Scientist: The target is sodium channel regulatory subunit beta-3 from Percomorphaceae, possibly just one domain of it.

Target sequence: MVTQTRVHLHTLVFLIFVNLSQPVCVDVPSGTEAVLGKSMKLTCISCLKREEIKARTTVDWYYIPNKGEYEDFSKTHIYRFKGDAPQEPDGPYKGRLSWNGSQDLQDVSIVINNVTYNDSGVYECHVLREFDFDFFNPSVFEKKRIELKVIERGTADHFSLSYILFCQITGP

Starting binder: SSEEEELEKEIKESEASLEEMAEYLSKDGDIDEEEMKEIMKEIKEEFGLEEAAEILSQMIQFLFMYLIFGDDSQ

Predicted complex (target, then binder):
Amino acid sequence: MVTQTRVHLHTLVFLIFVNLSQPVCVDVPSGTEAVLGKSMKLTCISCLKREEIKARTTVDWYYIPNKGEYEDFSKTHIYRFKGDAPQEPDGPYKGRLSWNGSQDLQDVSIVINNVTYNDSGVYECHVLREFDFDFFNPSVFEKKRIELKVIERGTADHFSLSYILFCQITGP
Amino acid sequence: SSEEEELEKEIKESEASLEEMAEYLSKDGDIDEEEMKEIMKEIKEEFGLEEAAEILSQMIQFLFMYLIFGDDSQ
């Protein structure tokens, strides 16, 4: 009786979560705290109401070491995604960034691996979309800012909390 | 005159662009394709060539942004 009840409840909860995860683009803000020596996802979402209208999408990521008032000439280009291929400029980020976006390019997030204190600062995600209609070729440009702070985590406390959360979700 | 011919060409291209966008919008029930054609006809009848071209161009810009972003145009 208890085992059968648990199976039905877990199945029902799973079906509810599957239905709630319908493919809907939601503009979610990025996390702002990265843990030293770990990986950090920089989240950038650029939703399109009608993804069936094809666009050439170019994604560029920049690092801004200080909050300068003249942002464009103080920015360091760290990543490009264009034509389904990454391009990494030479510099301290080369080899440390991974593409984490979606195939429909509504999610254009990246991951910073092996985070260091020098990774603190402002990041900008630039999304250019170029459209080809029969008689006009419009484009749309979006940019988003993420302020990132690298922190040290108390390894025992954070590890223990994660373990507790997994135990509560999966059962006794 | 060649200026009027250029405006007439611009208007025809604008109409084609609006019809292409209306095709996408009609799938959602937003705009009837026949209603779009009637609106464009009324603009051409009510205004001179230069004004009609401007109005159609503004409609294109508005509808493009609506088509891509929906109600939340920024």

Colleague: All structures and outcomes here are computed predictions, with no measured affinities behind them.

Scientist: What happens with glutamine in place of the binder's Glu20 and tyrosine in place of its Leu67?

Colleague: The pair underperforms the starting design by a wide margin in silico. Gln20 removes a negative charge near the target's Asp134, but also loses a hydrogen bond to that residue's backbone. Tyr67 keeps the backbone hydrogen bond to target Arg50 while losing leucine's packing against Arg50 and Ile53, and the binder shifts. The ring may fit poorly, though either swap could be responsible. The start remains the incumbent, our best design so far.

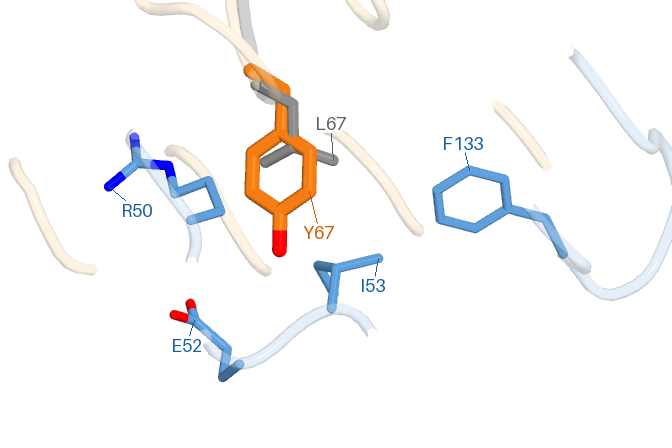
Tyrosine (orange) in place of binder Leu67 (gray), with target Arg50, Glu52, Ile53 and Phe133 in blue. Here and below, any dashes link polar atoms that lie close in one sampled model; some don't hold up in repeat predictions, and the text doesn't count them.

Scientist: And glutamate in place of Gln61, on the binder's third helix?

Colleague: It performs about like the incumbent in silico and is not kept. Neither side chain makes lasting contact with the target, which probably explains why the added charge matters little.

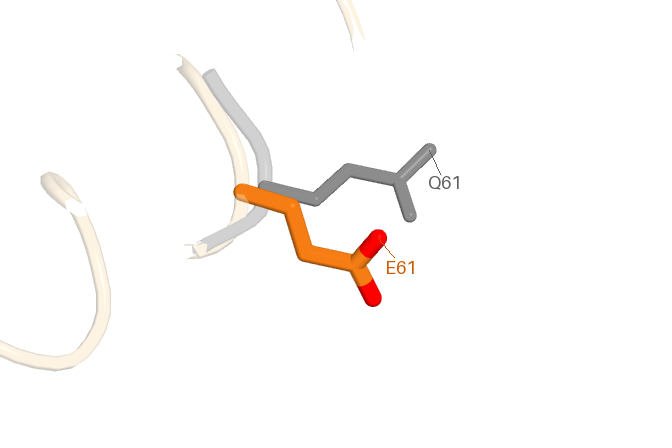
Glutamate in place of binder Gln61, with no target residue near enough to show.

Scientist: What about aspartate in place of Phe64, together with tyrosine in place of Leu67?

Colleague: This step underperforms heavily in silico, and no reliable binding arrangement is predicted. In the incumbent, Phe64 reaches from the third helix into a hydrophobic patch formed by target Phe131, Phe133, Phe136, Pro138 and Val140. Burying a charge there should be costly, although the tyrosine may contribute too.

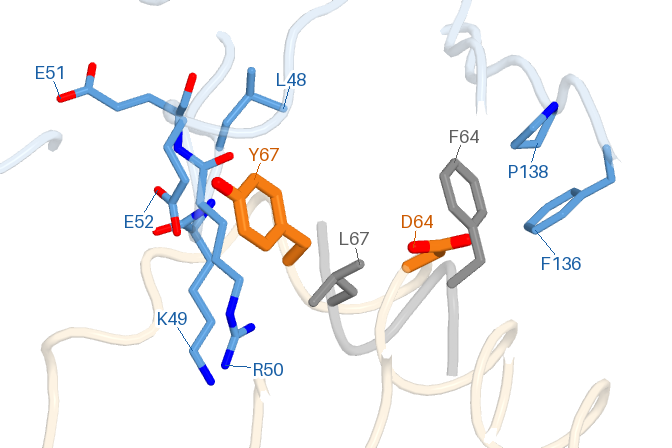
Aspartate in place of binder Phe64 and tyrosine in place of Leu67, overlaid on the incumbent's pose near target Lys49, Arg50, Phe136 and Pro138.

Scientist: How does valine in place of Ile68 fare?

Colleague: It comes out roughly level in silico, so the incumbent stays. The shorter residue loses touch with target Ile53 but retains the packing on Phe131 and the hydrogen bond between its backbone and that of Lys49. Reaching Ile53 from this position seems dispensable.

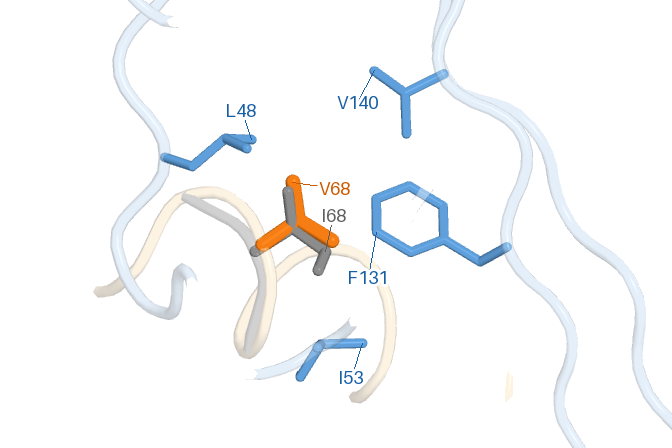
Valine in place of binder Ile68, with target Leu48, Ile53, Phe131 and Val140.

Scientist: Suppose the binder has valine in place of Ile43 and threonine in place of Phe69.

Colleague: The computed result is essentially a tie, and neither swap is carried forward. Position 43, on the second helix, has no stable target contact either way. Phe69 rests against target Val140, whereas Thr69 only grazes Lys49, suggesting that this ring contributes little.

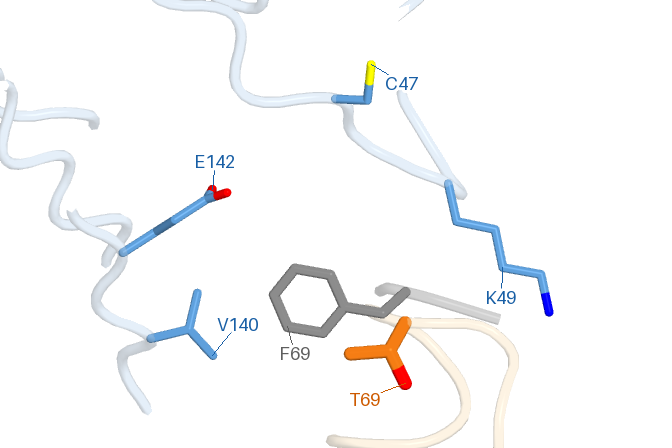
Threonine in place of binder Phe69, with target Cys47, Lys49, Val140 and Glu142.

Scientist: What comes of tyrosine in place of Asp28 and aspartate in place of Phe62?

Colleague: In silico, the variant falls far short, underperforming with no dependable placement on the target. Tyrosine cannot reproduce the salt bridge from Asp28, on the first helix, to target Arg50. Phe62 has no persistent target contact, but a charge there might disturb the binder's own fold. This step cannot separate those explanations.

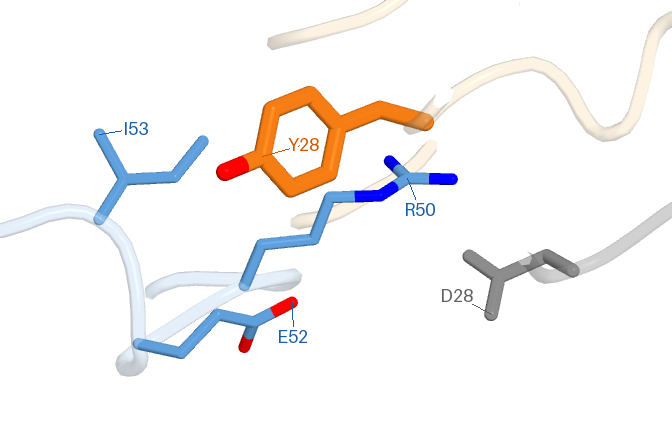
Tyrosine in place of binder Asp28, overlaid on the incumbent's pose beside target Arg50, Glu52 and Ile53.

Scientist: And aspartate in place of Ser17, with asparagine in place of Ile68?

Colleague: That also greatly underperforms in silico, leaving the complex uncertain. In the incumbent, Ser17 brushes target Phe135 and Phe136, while Ile68 lies against Ile53 and Phe131. Both swaps bring more polar groups to greasy surfaces, plausibly giving up water without gaining suitable partners.

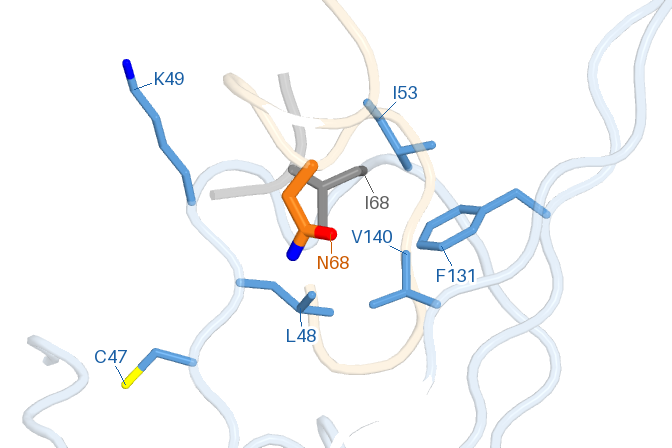
Asparagine in place of binder Ile68, overlaid on the incumbent's pose near target Lys49, Ile53, Phe131 and Val140.

Scientist: How about histidine in place of Tyr24 and leucine in place of Phe64?

Colleague: Together they underperform in silico. His24 still touches target Ile53 but no longer Glu52. Leu64 retains target Pro138 and Val140 while losing Phe131, Phe133 and Phe136. The binder moves, its Glu13 leaving target Phe135 and its Ile60 leaving Phe136, although its Glu20 gains contacts. Hydrophobicity alone may be insufficient at position 64, but the histidine clouds that inference.

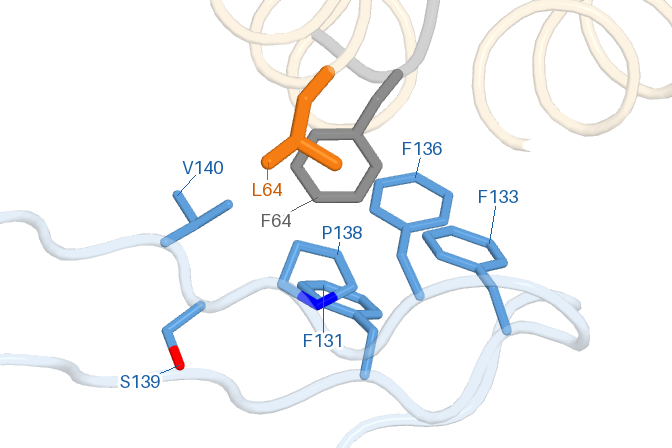
Leucine in place of binder Phe64, with target Phe131, Phe133, Phe136, Pro138 and Val140.

Scientist: What does isoleucine in place of Leu67 do alone?

Colleague: It underperforms the incumbent in silico. Ile67 keeps its contacts with target Arg50 but loses Ile53. The binder settles differently, gaining a salt bridge from its Asp28 to target Lys49 and losing the one from its Asp30 to Arg50. Isoleucine is leucine's size but branches nearer the backbone, so shape appears to matter here.

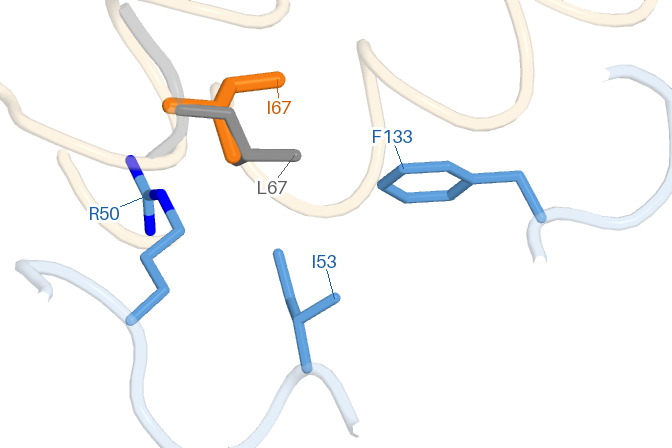
Isoleucine in place of binder Leu67, with target Arg50, Ile53 and Phe133.

Scientist: And tyrosine in place of Phe64?

Colleague: That swap underperforms drastically in silico, with no trustworthy pose. The only addition is a hydroxyl. The target's hydrophobic patch probably offers it neither room nor a hydrogen bond partner.

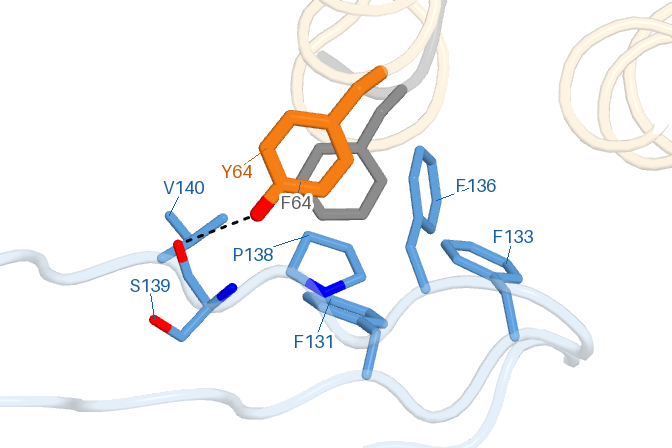
Tyrosine in place of binder Phe64, with target Phe131, Phe133, Phe136, Pro138 and Val140.

Scientist: What if histidine in place of Tyr24 comes with phenylalanine in place of Ile60?

Colleague: The combination underperforms in silico. His24 again loses target Glu52. Phe60 touches target Phe136 as isoleucine does, but the binder's Phe64 no longer reaches it, and Glu13 loses target Phe135. The larger ring may crowd Phe64, though neither swap is isolated.

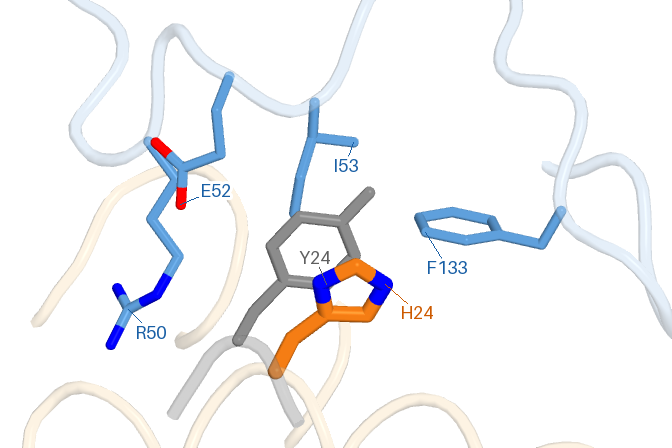
Histidine in place of binder Tyr24, with target Arg50, Glu52, Ile53 and Phe133.

Scientist: How does alanine in place of Leu25 fare?

Colleague: It outperforms the starting design in silico and becomes the incumbent. This position on the first helix only skims target Arg50 before and after, so its own contacts do not explain the gain. Elsewhere, binder Ser17 gains a hydrogen bond to the backbone of target Asp134. Perhaps the smaller side chain lets the helix sit more favorably.

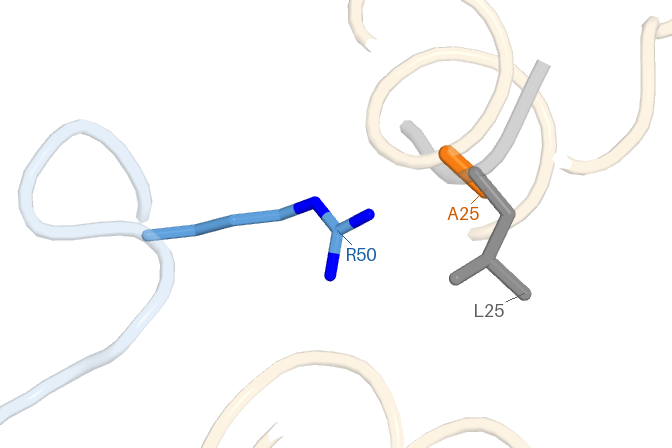
Alanine in place of binder Leu25, beside target Arg50.

Scientist: With Ala25 retained, what about glutamine in place of Glu13 and arginine in place of Glu20?

Colleague: This step outperforms the incumbent in silico, and both swaps are carried forward. Gln13 lies on target Phe135 just as glutamate does. Arg20 preserves the packing on target Phe133 and replaces a likely repulsion from Asp134 with a salt bridge. Binder Ser17 now hydrogen bonds to the target backbone at Phe133, Phe135 and Phe136 instead of Asp134. Meanwhile, binder Asp30 loses its salt bridge to target Arg50, and Ile68 its backbone bond to target Lys49. Charge matching is a plausible reason for the gain, but arginine is not tested alone.

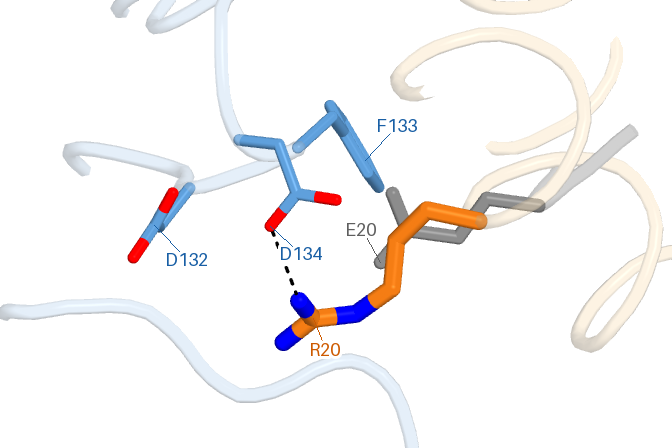
Arginine in place of binder Glu20, with target Asp132, Phe133 and Asp134.

Scientist: What follows from leucine in place of Met21 and valine in place of Ile68?

Colleague: The pair underperforms the new incumbent in silico. Met21, on the first helix, spans target Phe133 and Phe136, whereas Leu21 reaches only Phe133. Val68 keeps the contact with target Phe131. Since valine makes little difference in the starting design, leucine is the likelier cause.

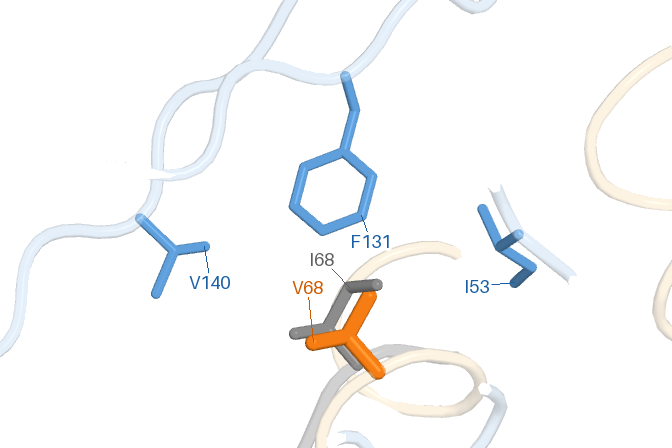
Valine in place of binder Ile68, with target Ile53, Phe131 and Val140.

Scientist: And glutamate in place of Leu67?

Colleague: In silico it underperforms by a long way. Glu67 forms salt bridges with target Lys49 and Arg50, but gives up leucine's packing on Arg50 and Ile53. The binder shifts, with its Tyr24 losing target Glu52 and its Ile68 losing Phe131. The new charge pairs apparently cannot make up for the lost nonpolar fit.

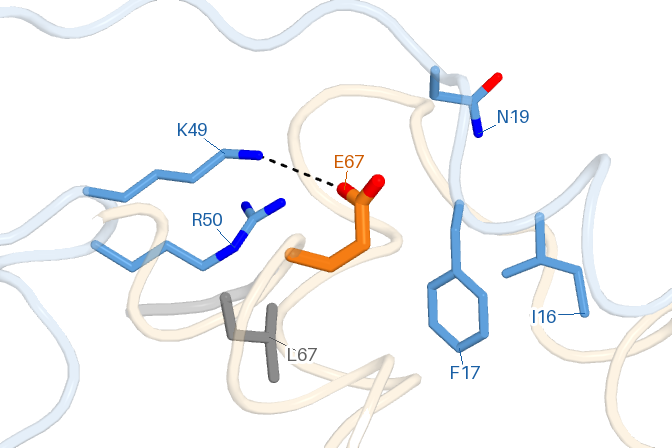
Glutamate in place of binder Leu67, with the earlier binder overlaid on the new pose near target Phe17, Lys49 and Arg50.

Scientist: What about valine in place of Ile60?

Colleague: Valine underperforms in silico, so isoleucine stays. Both touch target Phe136, and binder Asp30 even regains its salt bridge with target Arg50. The contacts offer no clear explanation.

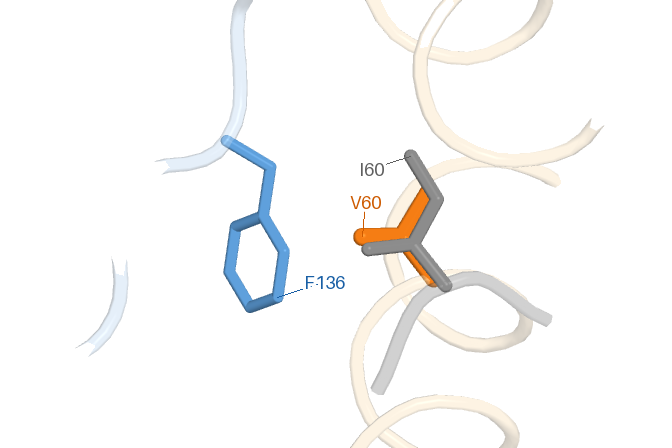
Valine in place of binder Ile60, beside target Phe136.

Scientist: How does leucine in place of Met21 do by itself?

Colleague: It too underperforms in silico. This time Leu21 touches both target Phe133 and Phe136, while binder Arg20 gains a hydrogen bond to the backbone of target Asp132 and binder Asp30 pairs with Arg50 again. Losing Phe136 therefore cannot explain both leucine results. Methionine's flexible, unbranched chain may simply fit the rings better.

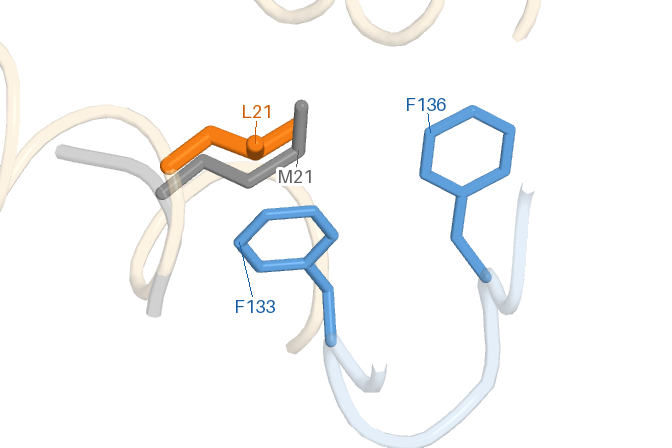
Leucine in place of binder Met21, with target Phe133 and Phe136.

Scientist: Which design is best overall?

Colleague: The one with glutamine in place of Glu13, arginine in place of Glu20 and alanine in place of Leu25. It far outperforms the start in silico, and its interface is predicted with confidence.

Final binder: SSEEEELEKEIKQSEASLERMAEYASKDGDIDEEEMKEIMKEIKEEFGLEEAAEILSQMIQFLFMYLIFGDDSQ

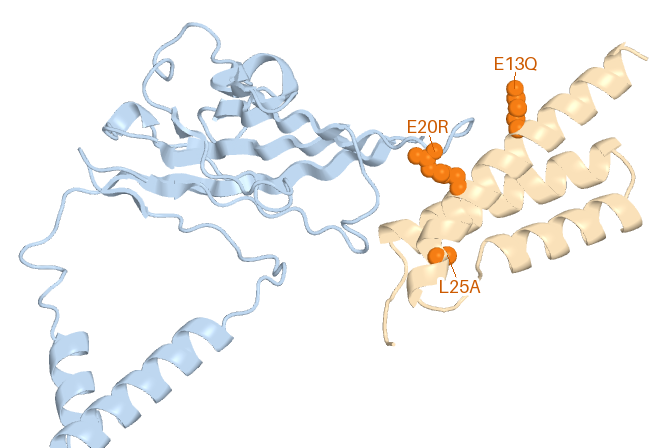
The final complex, with the target pale blue, the binder pale orange and its Gln13, Arg20 and Ala25 side chains as orange spheres.

Scientist: So what does this target want from a binder?

Colleague: The predictions favor closely fitted nonpolar side chains against the target's phenylalanine-rich loop. That means phenylalanine at binder position 64, supported by methionine at 21 and isoleucine at 60. Along the same loop, they favor a design with Arg20 opposite target Asp134, Ser17 bonding to the backbone and Gln13 resting on target Phe135.

At the target's Arg50 to Ile53 loop, the preferred binder has leucine at 67, since every replacement with a usable pose loses Ile53 and shifts the binder. Alanine is favored over leucine at 25. Tyr24 and Asp28 look worth keeping, though that evidence comes only from paired swaps. Binder positions 43, 61 and 69 tolerate the changes tried, and 68 accepts valine in the starting design.

The predictions argue against polar groups at 64, against trading the packing at 67 for salt bridges, and against assuming that similar hydrophobic side chains are interchangeable at 21, 60 or 67.